Q: What are the target and the starting binder?

A: The target is a Nudix hydrolase from Rhodobacterales: MAALCHRGQGDAKEYLLVTSRDTGRWIIPKGWPIRGLSSNETALQEAWEEAGVTKGRASERPIGMYTYQKRRDTGLCIPVETLVYSVSVAEVADEFPEVEERTRKWVNAADAAEMVQEPELKAILRDQ

The starting binder is a nanobody: EVQLVESGGGLVQAGGSLRLSCVASGITLGNYPMAWYRQPPGNERDWVATIYKDKTFYADSVKGRFTVSRDNAKNTLYLQMNSLEPEDTATYYCWDLLRGIWGQGTLVTVSS

The two are predicted to dock like this:
Amino acid sequence: MAALCHRGQGDAKEYLLVTSRDTGRWIIPKGWPIRGLSSNETALQEAWEEAGVTKGRASERPIGMYTYQKRRDTGLCIPVETLVYSVSVAEVADEFPEVEERTRKWVNAADAAEMVQEPELKAILRDQ
Amino acid sequence: EVQLVESGGGLVQAGGSLRLSCVASGITLGNYPMAWYRQPPGNERDWVATIYKDKTFYADSVKGRFTVSRDNAKNTLYLQMNSLEPEDTATYYCWDLLRGIWGQGTLVTVSS
């Protein structure tokens, strides 16, 4: 599950990107399904864990999906299909679980679309 | 019905201590992220502390003075507040991050 975190309105609307731990590329917060959590709750927990979102609301339904390549220790990449939930962010914290492993950045939709690699994720961001 | 109910607020002298409780009903707190927020008079709610699994996270303004904890057997979140200052005067709320549920709040007044 992935969280497309956003704040602001109109021309001031921004999206939260984080660096991946393996390659440092720009991504949105994401993770595997968690037993006992719904998909949108999983997206919100990943937004907390990876980006410090302490107050926000995830959409009930996914707004799209994308496939990314997960690098294995052997160097083999496998495709992973991920549902995207919209997360309206009210607040982020400066201290959070992965603060020392990731960089986070607020950017407009056009810049976010250029910074991420996955074509379907670019399309979601351009559709904003 | 799902509820979070705070208690333990009151009037305390500067330098004093209070322990706040937040009892959950209709949900299980578990290892999910739970937080304390506070709303000073005339201001917005500010993040205070979060507990997630076995780790705790604090705002700079309360580090070293406040401790968040939970007791899953009692389904209760705690905030131990030490070395209280007048700037700590606020209504304190517990927050279930994933379920988007606020408690009703408990007022803490710190007098000089």

Numbering runs sequentially along each chain, not by an antibody scheme. Structures and binding effects alike are predicted from modelled interfaces, not measured.

Q: Where does the nanobody sit?

A: It covers the target's helical residues L44, Q45, W48 and E49, strand residues T54 and K55, and loop residues L37, A93 and E95 to P97. Each trial alters the best design so far, called the incumbent.

Q: The first trial is G100Q in the binder's CDR3, where glycine makes no steady target contact. Would it bind better or worse than the starting design?

A: Worse, by prediction. The variant has no reliable docked arrangement. Glycine may allow a loop shape that glutamine disfavors here, though the contacts cannot show that.

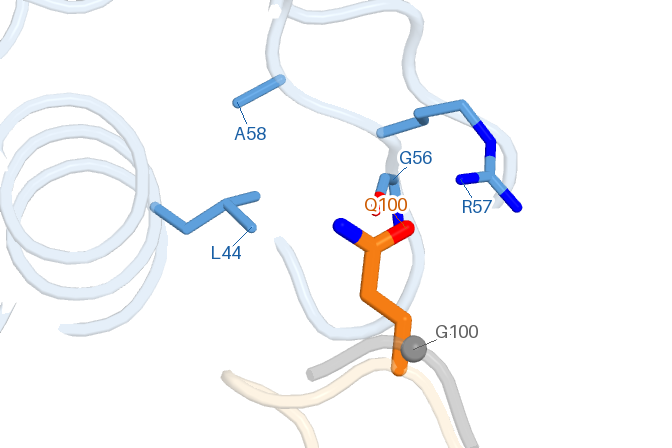
G100Q near target L44, G56 and R57, with the old side chain gray, the new one orange and target residues blue. Throughout, dashed lines are the polar contacts of just the one model drawn; only those that persist from model to model count as bonds in the text.

Q: L97N replaces a CDR3 leucine lying against target L44, W48 and T54. Is that a stronger or weaker candidate?

A: Much weaker, the prediction suggests, and its placement is uncertain. Asparagine is about leucine's size but polar, so it probably suits this largely hydrophobic patch poorly.

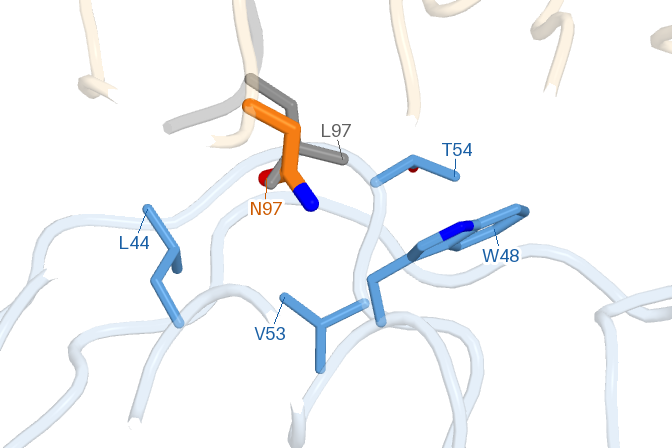
L97N with target L44, W48, V53 and T54.

Q: In CDR2, F57 rests against target W48, E95, F96 and P97. Where does F57M stand relative to the incumbent?

A: Far behind in predicted binding, with no dependable fit. Methionine stays hydrophobic but is flexible, and these aromatic and proline neighbors may need a flat ring.

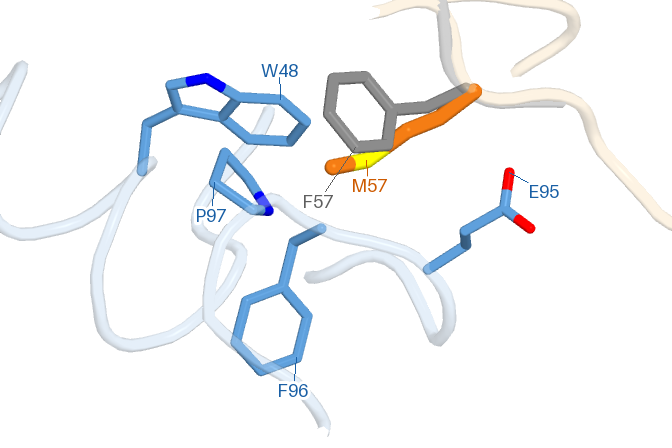
F57M, laid onto the earlier design's pose, with target W48, E95, F96 and P97.

Q: Next is Y32R/T50I/T56N/L98T. Binder Y32 touches target L37, T50 touches W48, T56 has no steady partner, and L98 meets L37, L44 and Q45. Does this improve binding?

A: No, predicted binding is far worse, and the complex is poorly defined. Putting charged or polar groups beside target L37 could be costly, but no single replacement can be blamed.

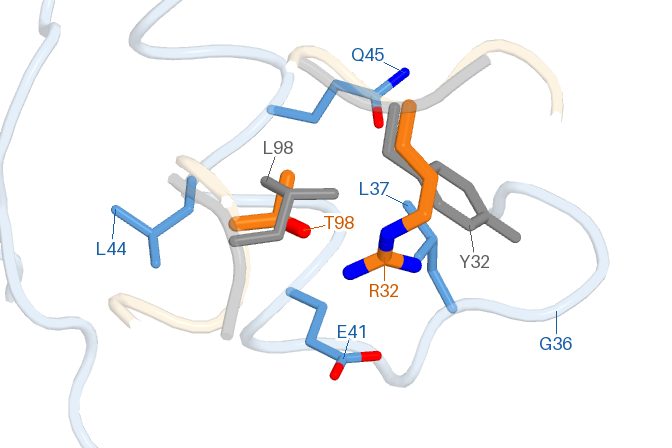
L98T and Y32R with target L37, E41, L44 and Q45.

Q: Does P33K/Y52D/F57L/L97Y hurt? All four original binder residues contact target W48, and Y52 also hydrogen-bonds to Q45 and E49.

A: Yes, it is predicted to hurt badly, leaving no convincing binding mode. Much of the surface around target W48 changes at once, and aspartate may repel target E49. The individual effects cannot be separated.

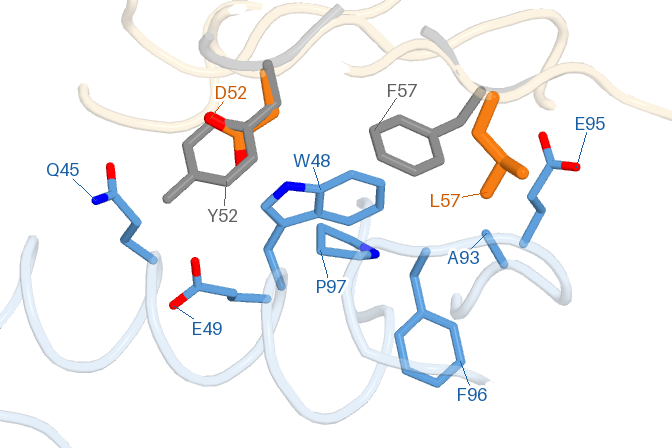
Y52D and F57L, laid onto the earlier design's pose, with target W48, E49, F96 and P97.

Q: Y58D changes a CDR2 residue whose backbone hydrogen-bonds to target E95. Better or worse than the incumbent?

A: Better, as modelled, so Y58D is carried forward. D58 only grazes target E95, and binder L97 loses contact with target L44. These contacts do not explain the gain, especially with an acid placed near another acid.

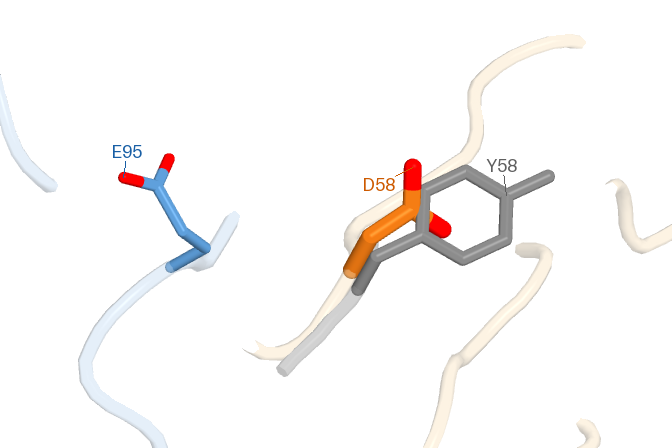
Y58D with target E95.

Q: F57Y adds a hydroxyl to the binder ring that meets target W48, E95, F96 and P97. Stronger or weaker?

A: Stronger, by prediction, and it joins Y58D in the incumbent. Tyrosine keeps the same partners, while binder L97 regains target L44 and trades T54 for K55. Keeping the ring probably preserves the fit that methionine cannot supply. The hydroxyl shows no hydrogen bond, so its benefit is unexplained.

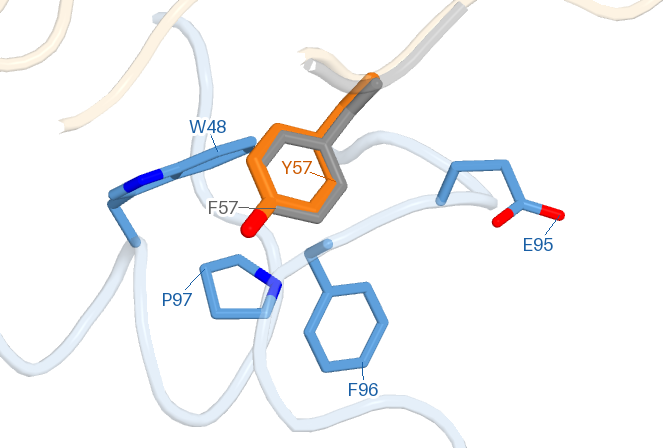
F57Y with target W48, E95, F96 and P97.

Q: Where does G100Q stand on this incumbent, whose G100 still has no steady partner?

A: Behind it in the prediction, so it is dropped. This time glutamine settles against target R57, but that contact apparently does not repay whatever losing glycine costs.

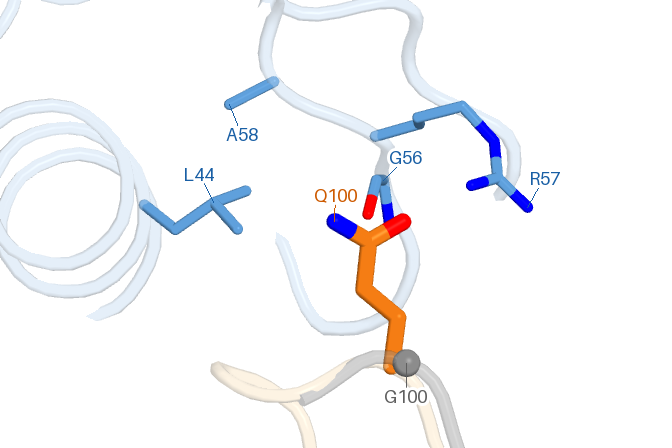
G100Q with target L44, G56, R57 and A58.

Q: Does M34T/D54G/T56E/G100Q improve binding? None of these binder positions, spread over the three CDRs, steadily touches the target beforehand.

A: Yes, predicted binding goes up, and all four replacements enter the incumbent. Binder Q100 lies against target R57 and now hydrogen-bonds to the backbone of target G56. The other three still lack steady contacts. Since G100Q alone is unfavorable, its companions may help by adjusting the loops, but none can be singled out.

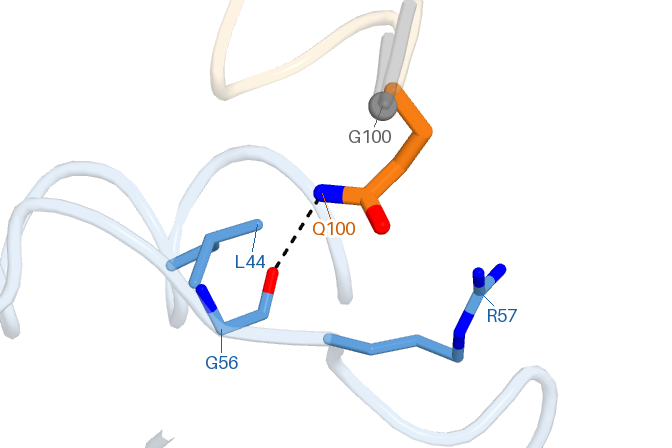
G100Q with target L44, G56 and R57.

Q: Does T50I/Y52I/L97I/L98F hurt? Binder T50 touches target W48, and Y52 meets Q45, W48, E49 and P97. Binder L97 and L98 share target L44, reaching K55 and L37 respectively.

A: Yes, the predicted loss is large, with no trustworthy placement. All the new side chains are hydrophobic, so that property alone seems insufficient. Altered shapes or the removal of Y52's hydrogen bond to target E49 could be responsible.

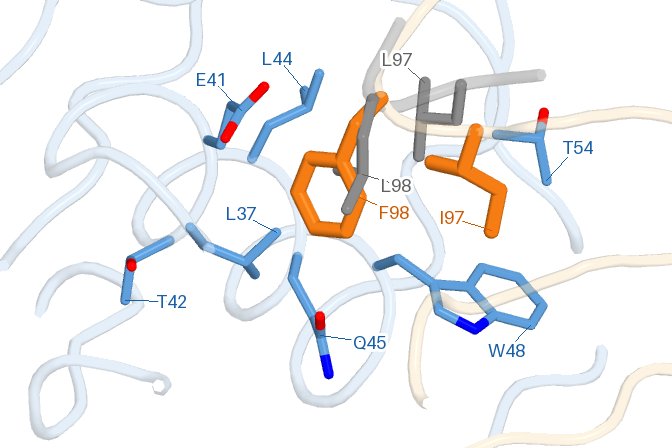
L98F and L97I with target L37, L44, Q45 and W48.

Q: L98D alone changes the binder leucine against target L37, L44 and Q45. Better or worse?

A: Far worse, as computed, and the binder finds no settled position. Aspartate would bring a charge against the target's leucines and near its E41, probably losing hydrophobic contact while adding repulsion.

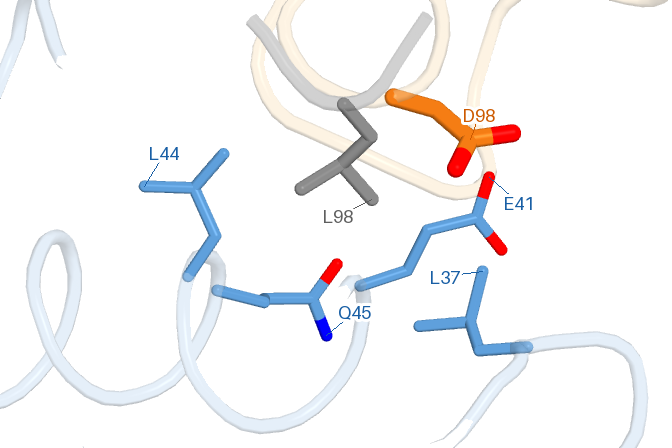
L98D, laid onto the earlier design's pose, with target L37, E41, L44 and Q45.

Q: Y32Q replaces the CDR1 tyrosine touching target L37. Stronger or weaker?

A: Neither; it is predicted to be about equivalent, and the incumbent stays. Glutamine only brushes target L37 and Q45, which suggests that the ring at binder position 32 contributes little.

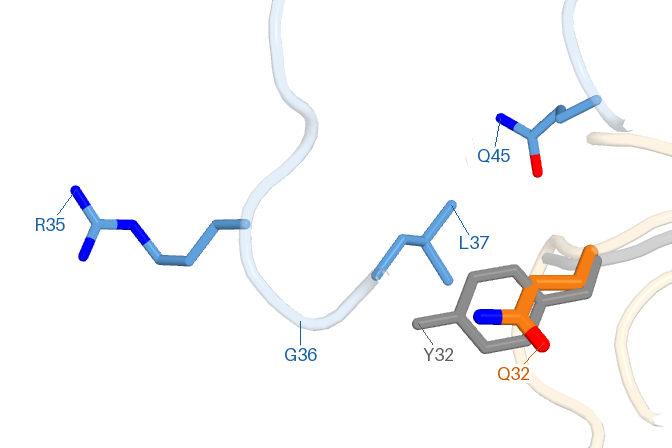
Y32Q with target R35, G36, L37 and Q45.

Q: Where does P33L/E56T/Y57F/L98S stand? Binder P33 and Y57 contact target W48, E56 has no steady partner, and L98 covers target L37, L44 and Q45.

A: Far behind in predicted binding, without a reliable docking. Two replacements restore starting residues. Serine may be too small and polar at binder position 98, and losing proline may disturb CDR1, but neither is isolated.

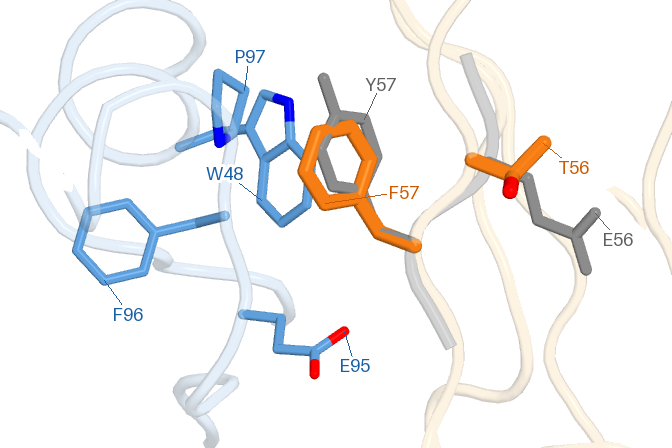
Y57F and E56T with target W48, E95, F96 and P97.

Q: L98V shortens the side chain meeting target L37, L44 and Q45. Does it improve binding?

A: No, it is predicted to bind worse. Valine keeps target L44 and Q45 but exchanges L37 for E41. Binder P33 picks up target Q45, and target L44 gains binder Q100 while losing L97. Leucine's longer reach probably fits this patch better.

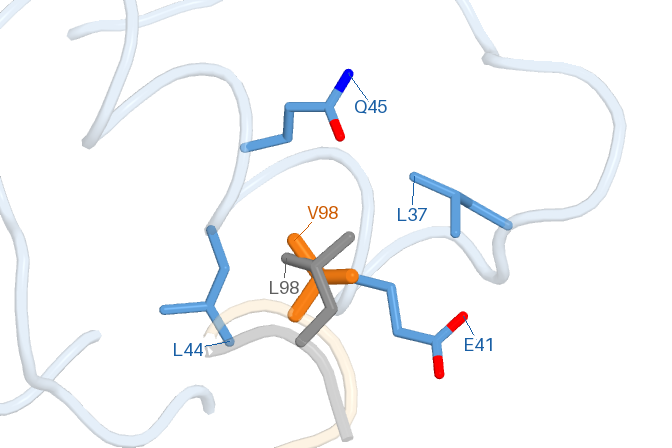
L98V with target L37, E41, L44 and Q45.

Q: Does T50S/Y57F/L97I/L98I hurt? Binder T50 and Y57 touch target W48, L97 meets L44 and K55, and L98 meets L37, L44 and Q45.

A: Yes, heavily, according to the prediction. Binder S50 and F57 keep their partners and I98 adds target E41, but I97 shifts to target W48 and T54. Binder Y37 gains target E91 while losing K55 and its hydrogen bond to the T54 backbone, and Y52 loses Q45. Together, these conservative replacements seem to unsettle the wider fit.

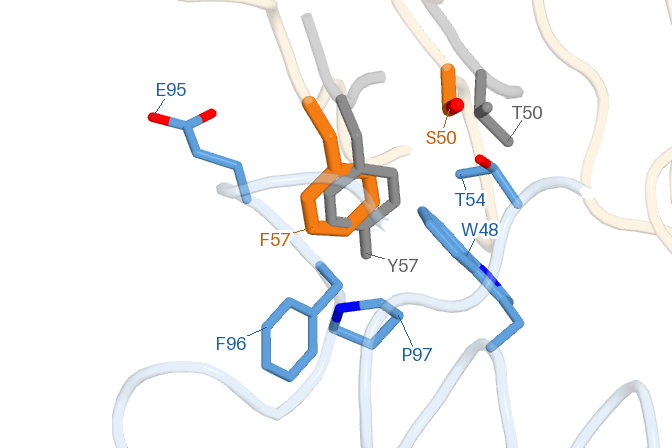
Y57F and T50S with target W48, T54, F96 and P97.

Q: Now Y32F/Y52F/L97F/L98I. Binder Y32 touches target L37, Y52 hydrogen-bonds to E49, L97 meets L44 and K55, and L98 meets L37, L44 and Q45. Better or worse?

A: Far worse, as modelled. Binder F32 keeps its partner and F97 spreads onto target W48, V53 and T54. However, F52 cannot hydrogen-bond to target E49, I98 leaves both target leucines, and Q100 loses target R57. The broader contact at position 97 apparently cannot offset the combined losses.

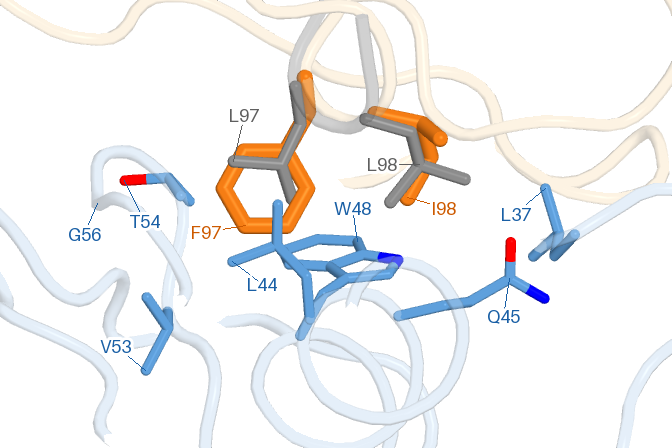
L97F and L98I with target L37, L44, W48, V53 and T54.

Q: Y52H changes the binder tyrosine that lies against target Q45, W48, E49 and P97 and hydrogen-bonds to E49. Stronger or weaker?

A: Much weaker, the prediction indicates. Histidine still touches target Q45, W48 and E49, but loses P97 and hydrogen-bonds to W48 instead of E49. Binder Y37 also loses target K55. The shorter side chain probably cannot span the site as tyrosine does.

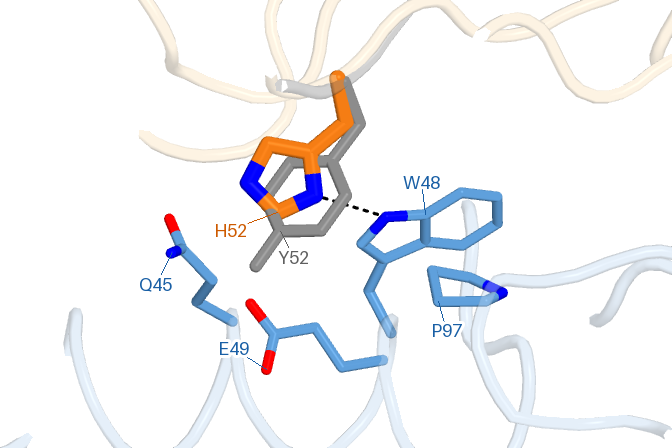
Y52H with target Q45, W48, E49 and P97.

Q: Which design comes out best overall?

A: The one carrying M34T/D54G/T56E/F57Y/Y58D/G100Q: EVQLVESGGGLVQAGGSLRLSCVASGITLGNYPTAWYRQPPGNERDWVATIYKGKEYDADSVKGRFTVSRDNAKNTLYLQMNSLEPEDTATYYCWDLLRQIWGQGTLVTVSS

Its predicted binding is far better than the starting design's, and its interface is modelled with confidence. Binder K53 forms a salt bridge with target E49, and D58's backbone hydrogen-bonds to target E95, although their like charges lie close.

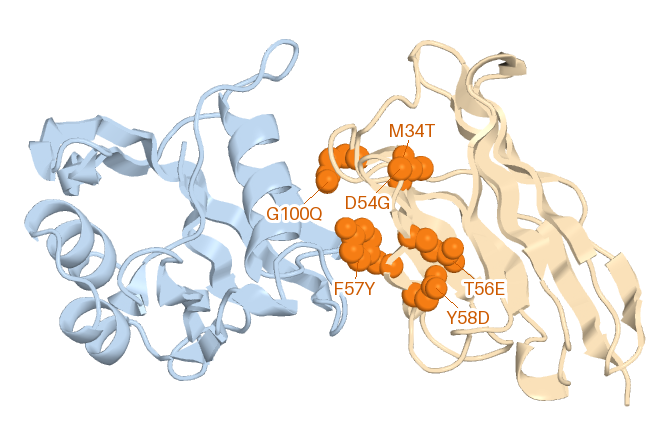
The whole final complex, with the target pale blue, the binder pale orange and side chains that differ from the start as orange spheres.

Q: What does this target want from a binder?

A: The predictions favor aromatic rings around target W48 and P97. At binder position 52, tyrosine supplies both reach and a hydrogen bond to target E49. At position 57, tyrosine does better than phenylalanine, and methionine does poorly. Leucines are favored at binder positions 97 and 98, over the patch around target L44.

Binder Y37, W47, W95 and W102 engage target T54 or K55, and K63 pairs with target E95, though none of these is varied. Binder P33 and T50 border target W48 and are changed only in unfavorable combinations. Position 32 tolerates glutamine, aspartate is favored over tyrosine at 58, and Q100 is favored only alongside M34T/D54G/T56E.

The predictions argue against polar or charged replacements for the CDR3 leucines, shorter side chains at 52 or 98, losing the ring at 57, and changing several central contacts at once.